The target is a DUF3888 domain-containing protein from Bacillales.

Target sequence: MRRPSILLVSITLLFLITTKVYSQDELTREKLLEETLLVRFDPTILEITDKLFMCERIIDIKRVDGDRKHEITIEVVTFEQAHSPPYDLFRITLIDTPSEINVINVKRARNLSTEQLNKHCGFKEGDM

Starting nanobody binder, numbered sequentially like the target: EVQLLESGGGLVQPGGSLRLSCAASGRIFRIWIMAWFRQAPGKERELVSEISIAGKANYADSVKGRFTISRDNSKNTLYLQMNSLKPEDTAVYYCNALISPDDETSDYWGQGTLVTVSS

Predicted structure:
Amino acid sequence: MRRPSILLVSITLLFLITTKVYSQDELTREKLLEETLLVRFDPTILEITDKLFMCERIIDIKRVDGDRKHEITIEVVTFEQAHSPPYDLFRITLIDTPSEINVINVKRARNLSTEQLNKHCGFKEGDM
Amino acid sequence: EVQLLESGGGLVQPGGSLRLSCAASGRIFRIWIMAWFRQAPGKERELVSEISIAGKANYADSVKGRFTISRDNSKNTLYLQMNSLKPEDTAVYYCNALISPDDETSDYWGQGTLVTVSS
């Protein structure tokens, strides 16, 4: 009889190895698609925030009335000179069509705490 | 591992020009912001200019109109064109970048390049 503890250790080690290999695969198709869309919306986002921003991410995409109209929700974190506080979170919802981009909602949470900033931007404790 | 390497510093006379470069290398998913800082002898490090992933730039008042920041995202390289240099621009210039090598984001710093403006 094979010992189940040996098989369990081998499976666990394989998962650890694959997670390390996966973390080195930096650009998936999904990340490249998100990047492509974000680049399209950067001028619109910058007009709304009127500040430098970071941690840009698409958090939702929905079809609206067929396949040529989409509602897209984007989050960005704005900052002051030299990456300094206050850090504000903008959540921007827009409608994207072949002919135009229309902003339909903007929410702003001002003066994020360090914990909120780390959560939204993935900062390690002490980096900023 | 992510590294920033500055180049293009040197000695120049007042009114002269220099072009600084900073190349980012290593595992890079995204560079959110790149910036130039400088530290003159006996002074604290100060922001010179910064440029976001969207291409918007900010400048310190002391360099506005004389310095131009730019980034080439295809090469992960930051530039600073410095024109009409003054003795007060003498400093070590540091490249700084806010980089995500994976899902986490950190500040990275170069080793610095010396710019001396002297008559």

All structures here, and every shift in binding, are computational predictions that no measurement has confirmed.

## Positions 52 and 104

What happens when the binder's Ser52 changes to Arg in CDR2, along with Glu104 to Ile in CDR3? The pair is predicted to destabilize the complex, so the starting sequence remains the working design. Ser52 grazes target Leu52, while Glu104 forms a salt bridge with target Lys124. Isoleucine cannot supply that charge pairing, but the mutant cannot be placed reliably on the target, and neither change can be singled out.

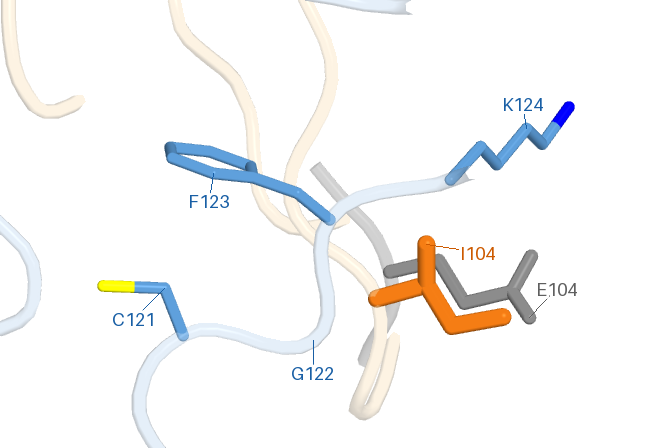
Glu104 to Ile, with the old side chain gray, the new one orange, and target Cys121, Gly122, Phe123 and Lys124 blue. In every panel, a dashed line is a polar contact in that particular model; only those that persist from model to model count as bonds in the text.

## Position 56

How does the binder respond to Lys56 to Gly in CDR2? This change is predicted to stabilize the complex and enters the working design. Lysine lies against target Leu46 and Leu52, which glycine hardly reaches. Elsewhere, however, binder Glu50 gains contact with target Ala82 and a hydrogen bond to the backbone of target His83, while binder Asn58 meets target Gln81. Removing the side chain may let the loop settle more comfortably.

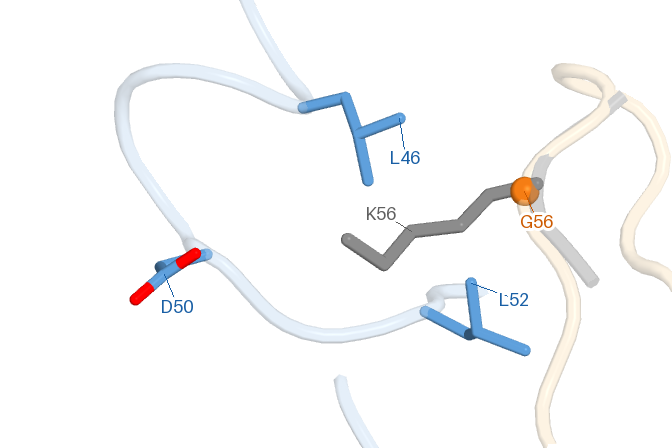
Lys56 to Gly beside target Leu46, Asp50 and Leu52.

## Position 98

What does Leu98 to Ile do in the binder's CDR3? It is predicted to stabilize the complex and is carried forward. Leucine rests on target Phe123; isoleucine keeps that contact and adds target His83. The two side chains are equal in size and both hydrophobic, so branching nearer the backbone probably gives a better fit against these rings.

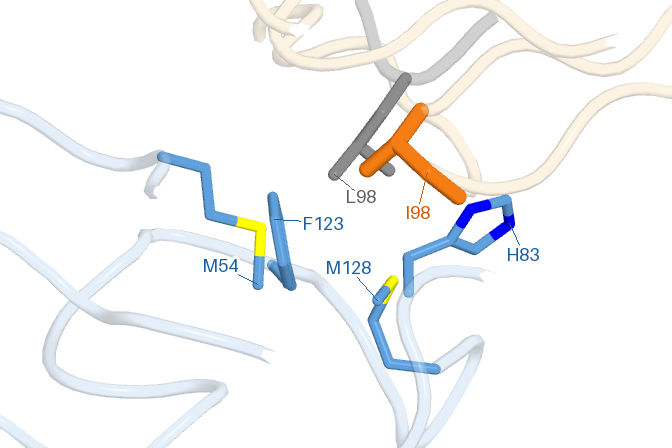
Leu98 to Ile with target Met54, His83, Phe123 and Met128.

## Position 58

Where does Asn58 to Trp, in CDR2, lead the binder? The prediction is a strongly destabilized complex, and Asn58 stays. Asparagine sits against target Leu52, whereas the mutant has no dependable binding arrangement. The indole ring may be too bulky for this spot.

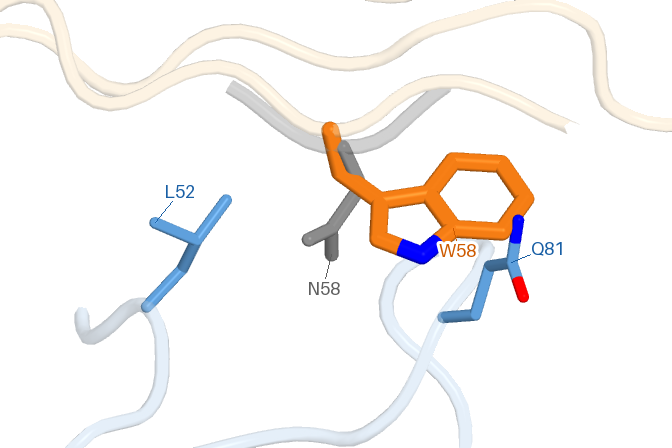
Asn58 to Trp, overlaid on the earlier design's pose, near target Leu52 and Gln81.

## Position 57

And if the binder's neighboring Ala57 changes to Pro? This mutant is predicted to destabilize the complex greatly and is set aside. Alanine only brushes target Leu52, and proline makes no lasting contact. The binder shifts, losing the salt bridge from its Arg30 to target Glu35, along with the contacts of its Glu50 with target Ala82 and its Asn58 with target Leu52. Proline restricts the backbone and lacks an amide hydrogen, which could distort CDR2.

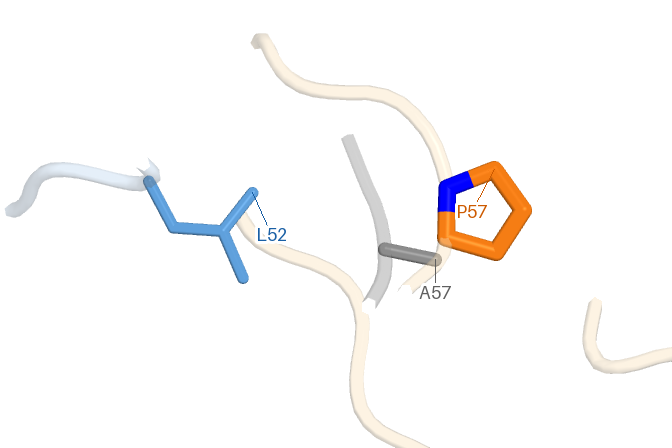
Ala57 to Pro next to target Leu52.

## Positions 33 and 58

What follows from Ile33 to Thr in the binder's CDR1, together with Asn58 to Phe in CDR2? A large destabilization is predicted, and neither change is kept. Ile33 touches target Met54, Phe79 and His83, but the smaller, more polar threonine retains only Phe79. Phe58 leans on target Gln81 instead of Leu52.

Binder Glu50 picks up target Leu52 but loses its packing with Ala82 and its hydrogen bond to the His83 backbone. The backbone hydrogen bond from binder Tyr59 to target Gln81 also goes. Either change could be responsible.

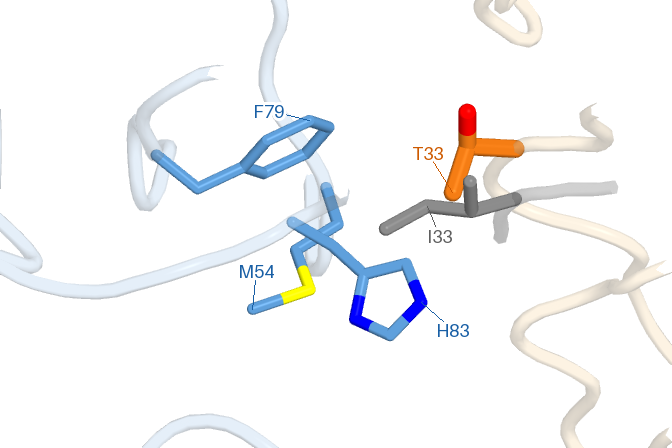
Ile33 to Thr with target Met54, Phe79 and His83.

## Position 96

How does Asn96 to Ser fare in the binder's CDR3? It is predicted to destabilize the complex sharply, so the working design keeps asparagine. Asn96 hydrogen-bonds to target His83, which the shorter serine scarcely reaches. Binder Ser52 also loses contact with target Leu52, and a salt bridge gained between binder Asp103 and target Lys31 does not compensate. A polar group here seems to need enough length to meet the histidine.

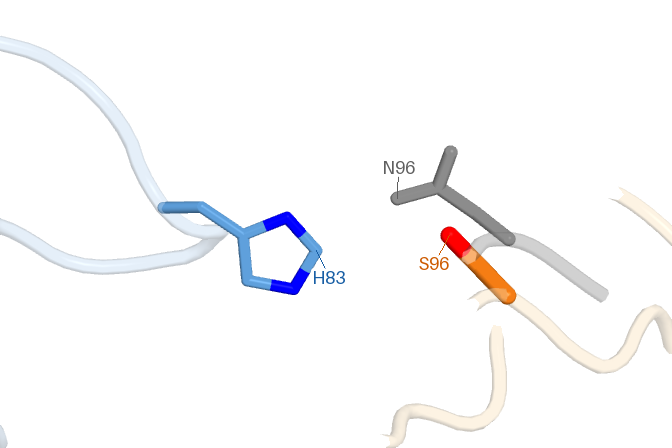
Asn96 to Ser beside target His83.

## Positions 58 and 106

What if the binder takes Asn58 to Tyr in CDR2 and Ser106 to Asp in CDR3? Together they are predicted to destabilize the complex severely, and both are dropped. Ser106 hydrogen-bonds to target Asp127, whereas aspartate puts a negative charge beside that acid, where repulsion is likely. Tyr58 contacts and hydrogen-bonds to target Gln81 in place of touching Leu52, but binder Tyr59 loses its backbone bond to Gln81, and binder Glu50 no longer rests on target Ala82. Both changes may contribute.

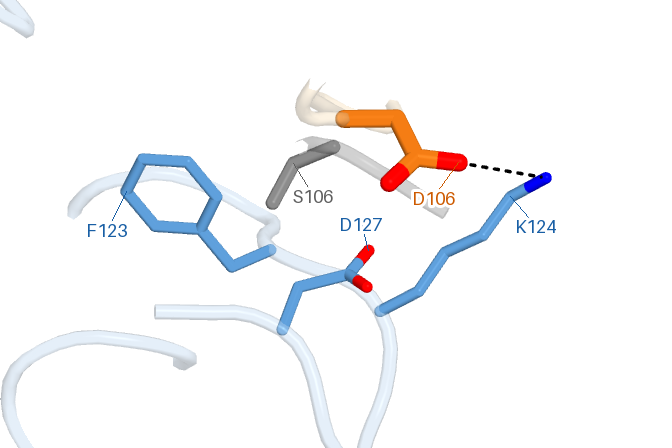
Ser106 to Asp near target Phe123, Lys124 and Asp127.

## Position 105

What is the effect of Thr105 to Asn in the binder's CDR3? The change is predicted to destabilize the complex and is not adopted. In the working design's model, threonine just skims target Asp127. Asparagine hydrogen-bonds with the backbone of target Cys121 and Gly122 and lies against Phe123, though threonine does the same in the starting model. Binder Glu50 gains contact with target Leu52, while binder Arg30 loses its salt bridge to target Glu35. That loss may matter, but the local contacts do not explain the result.

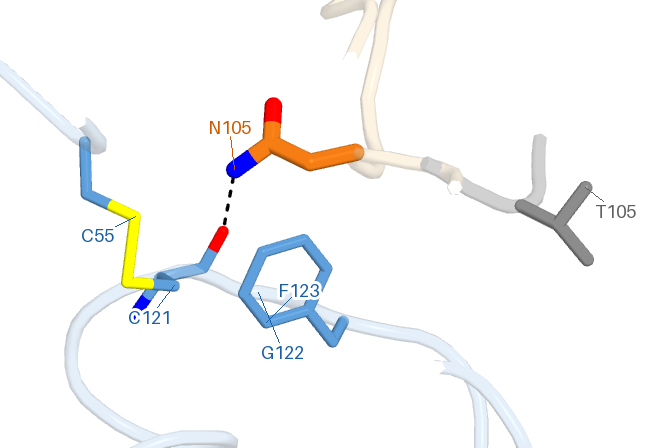
Thr105 to Asn, with the old binder overlaid on the new pose, near target Cys55, Cys121, Gly122 and Phe123.

## Positions 29 and 101

What comes of pairing Phe29 to Ser in the binder's CDR1 with Pro101 to Arg in CDR3? This mutant is predicted to stabilize the complex, and both changes join the working design. Phe29 lies against target Lys31, a contact that serine gives up, and neither proline nor arginine at 101 touches the target consistently. The contacts offer no explanation, and the gain belongs to the pair.

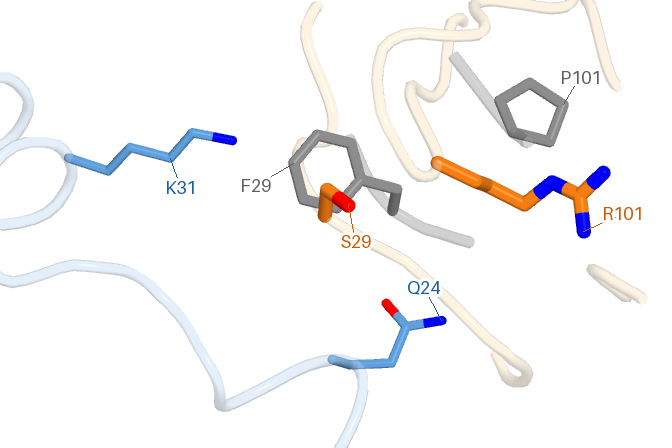
Phe29 to Ser and Pro101 to Arg with target Gln24 and Lys31.

## Positions 27 and 106

How does the binder take Arg27 to Asn in CDR1, combined with Ser106 to Tyr in CDR3? The complex is predicted to be destabilized, so the working design stands. Position 27 has no persistent target contact with either residue. Tyr106 trades serine's hydrogen bond to target Asp127 for contact with target Lys124 and Met128, and binder Glu104 loses its salt bridge to Lys124. The ring may disturb useful polar pairings, although an effect of Asn27 cannot be excluded.

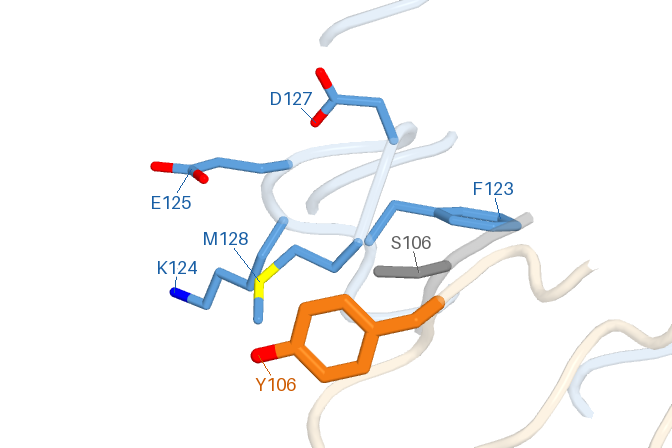
Ser106 to Tyr among target Phe123, Lys124, Glu125, Asp127 and Met128.

## Position 56 again

What does Gly56 to Leu do in the binder's CDR2? It is predicted to destabilize the complex strongly, and glycine remains. Where glycine merely grazes target Leu52, leucine presses against target Leu46 and Leu52, as the original lysine does. Binder Glu50 gains contact with Leu52, but binder Ser52 loses it. Binder Tyr59 also loses its backbone bond to target Gln81, and binder Glu104 ends up near the like-charged target Asp127. Since both lysine and leucine fare worse than glycine, space or backbone freedom appears to matter more here than hydrophobic contact.

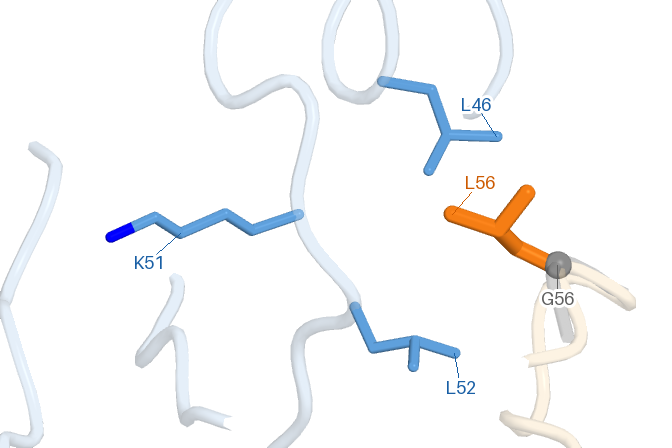
Gly56 to Leu beside target Leu46, Lys51 and Leu52.

## Position 103

What about Asp103 to Ser in the binder's CDR3? The predicted stability is essentially unchanged, and the working design retains aspartate. Asp103 has only glancing contact with target Cys121 and Gly122, and serine with Gly122 alone. This suggests that the charge contributes little in this design.

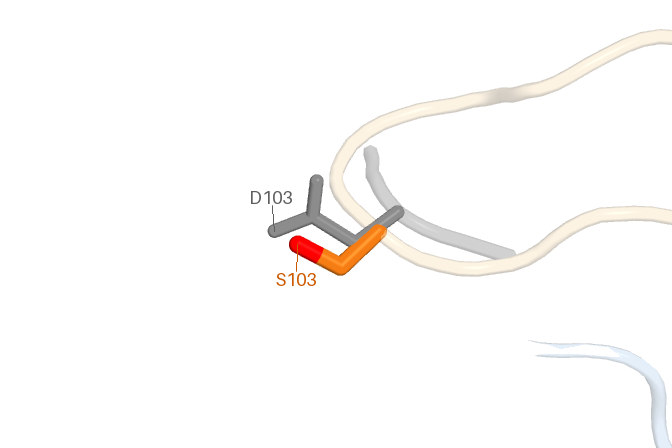
Asp103 to Ser, with no target residue close enough to be drawn.

## Positions 50 and 106

What results when the binder's Glu50 changes to Thr in CDR2, alongside Ser106 to Asp in CDR3? The combination is predicted to destabilize the complex greatly and is discarded. Glu50 nestles against target Gln81 and Ala82, hydrogen-bonding to the backbone of Ala82 and His83 and to the His83 side chain. Threonine is probably too short to do this, while Asp106 would replace serine's hydrogen bond to target Asp127 with a like charge. The mutant has no trustworthy placement, and the effects cannot be separated.

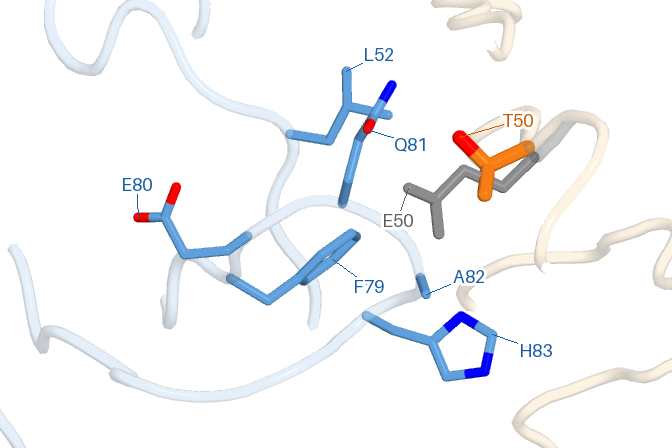
Glu50 to Thr, overlaid on the earlier design's pose, near target Leu52 and Phe79 through His83.

## Position 52

How does Ser52 to Tyr play out in the binder's CDR2? A large destabilization of the complex is predicted, so serine stays. Ser52 fits against target Leu52, but with tyrosine no convincing bound arrangement emerges. Crowding is a plausible cause, and would also fit the earlier mutant carrying arginine here.

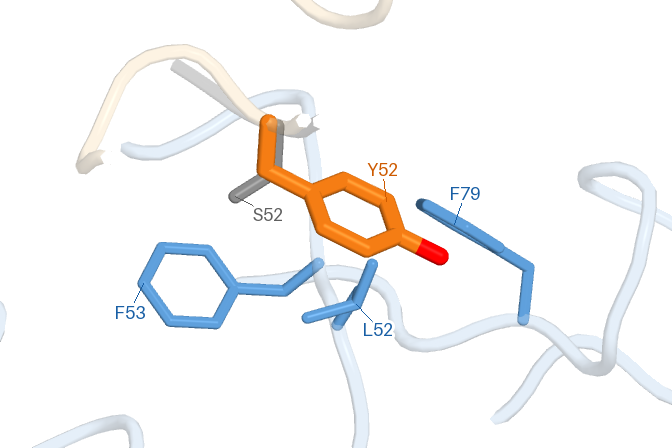
Ser52 to Tyr, overlaid on the earlier design's pose, near target Leu52, Phe53 and Phe79.

## The resulting design

The best design carries Lys56 to Gly, Leu98 to Ile, Phe29 to Ser and Pro101 to Arg, and is predicted to form a far more stable complex than the starting nanobody.

Its sequence: EVQLLESGGGLVQPGGSLRLSCAASGRISRIWIMAWFRQAPGKERELVSEISIAGGANYADSVKGRFTISRDNSKNTLYLQMNSLKPEDTAVYYCNAIISRDDETSDYWGQGTLVTVSS

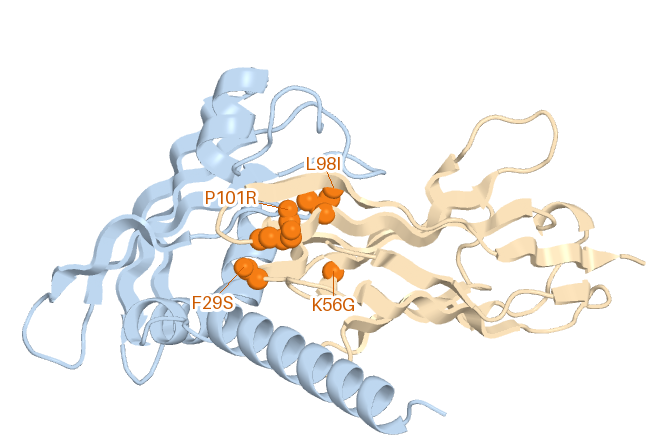
The whole final complex, with the target pale blue, the binder pale orange and the side chains that differ from the start as orange spheres.

## What this target wants

The predictions favor a binder that surrounds the target loop from Phe79 to His83. On the binder, Glu50 and Asn96 provide polar side chains long enough to hydrogen-bond there, Tyr59 adds a backbone bond, and Ile33, Phe37, Leu47 and the branched Ile98 supply hydrophobic surface. Nearby, binder Trp32 covers target Met54 through Glu56, and binder Ala54 meets target Asp42 and Phe53, though no mutant tests either.

The favored model also pairs binder Arg30 with target Glu35 and binder Glu104 with target Lys124. Small polar residues complete the CDR3 contacts, with binder Thr105 bonding to the target backbone at Cys121 and Gly122, and binder Ser106 to target Asp127.

In the binder's CDR2, the predictions favor compact residues: serine at 52, glycine at 56, alanine at 57 and asparagine at 58. They argue against bulk at 52, 56 or 58, proline at 57, serine at 96 and asparagine at 105. Threonine at 33 or 50, isoleucine at 104 and aspartate or tyrosine at 106 also look unfavorable, though each appears only alongside another change. Across these models, a new contact seldom pays when existing hydrogen bonds or salt bridges are lost with it.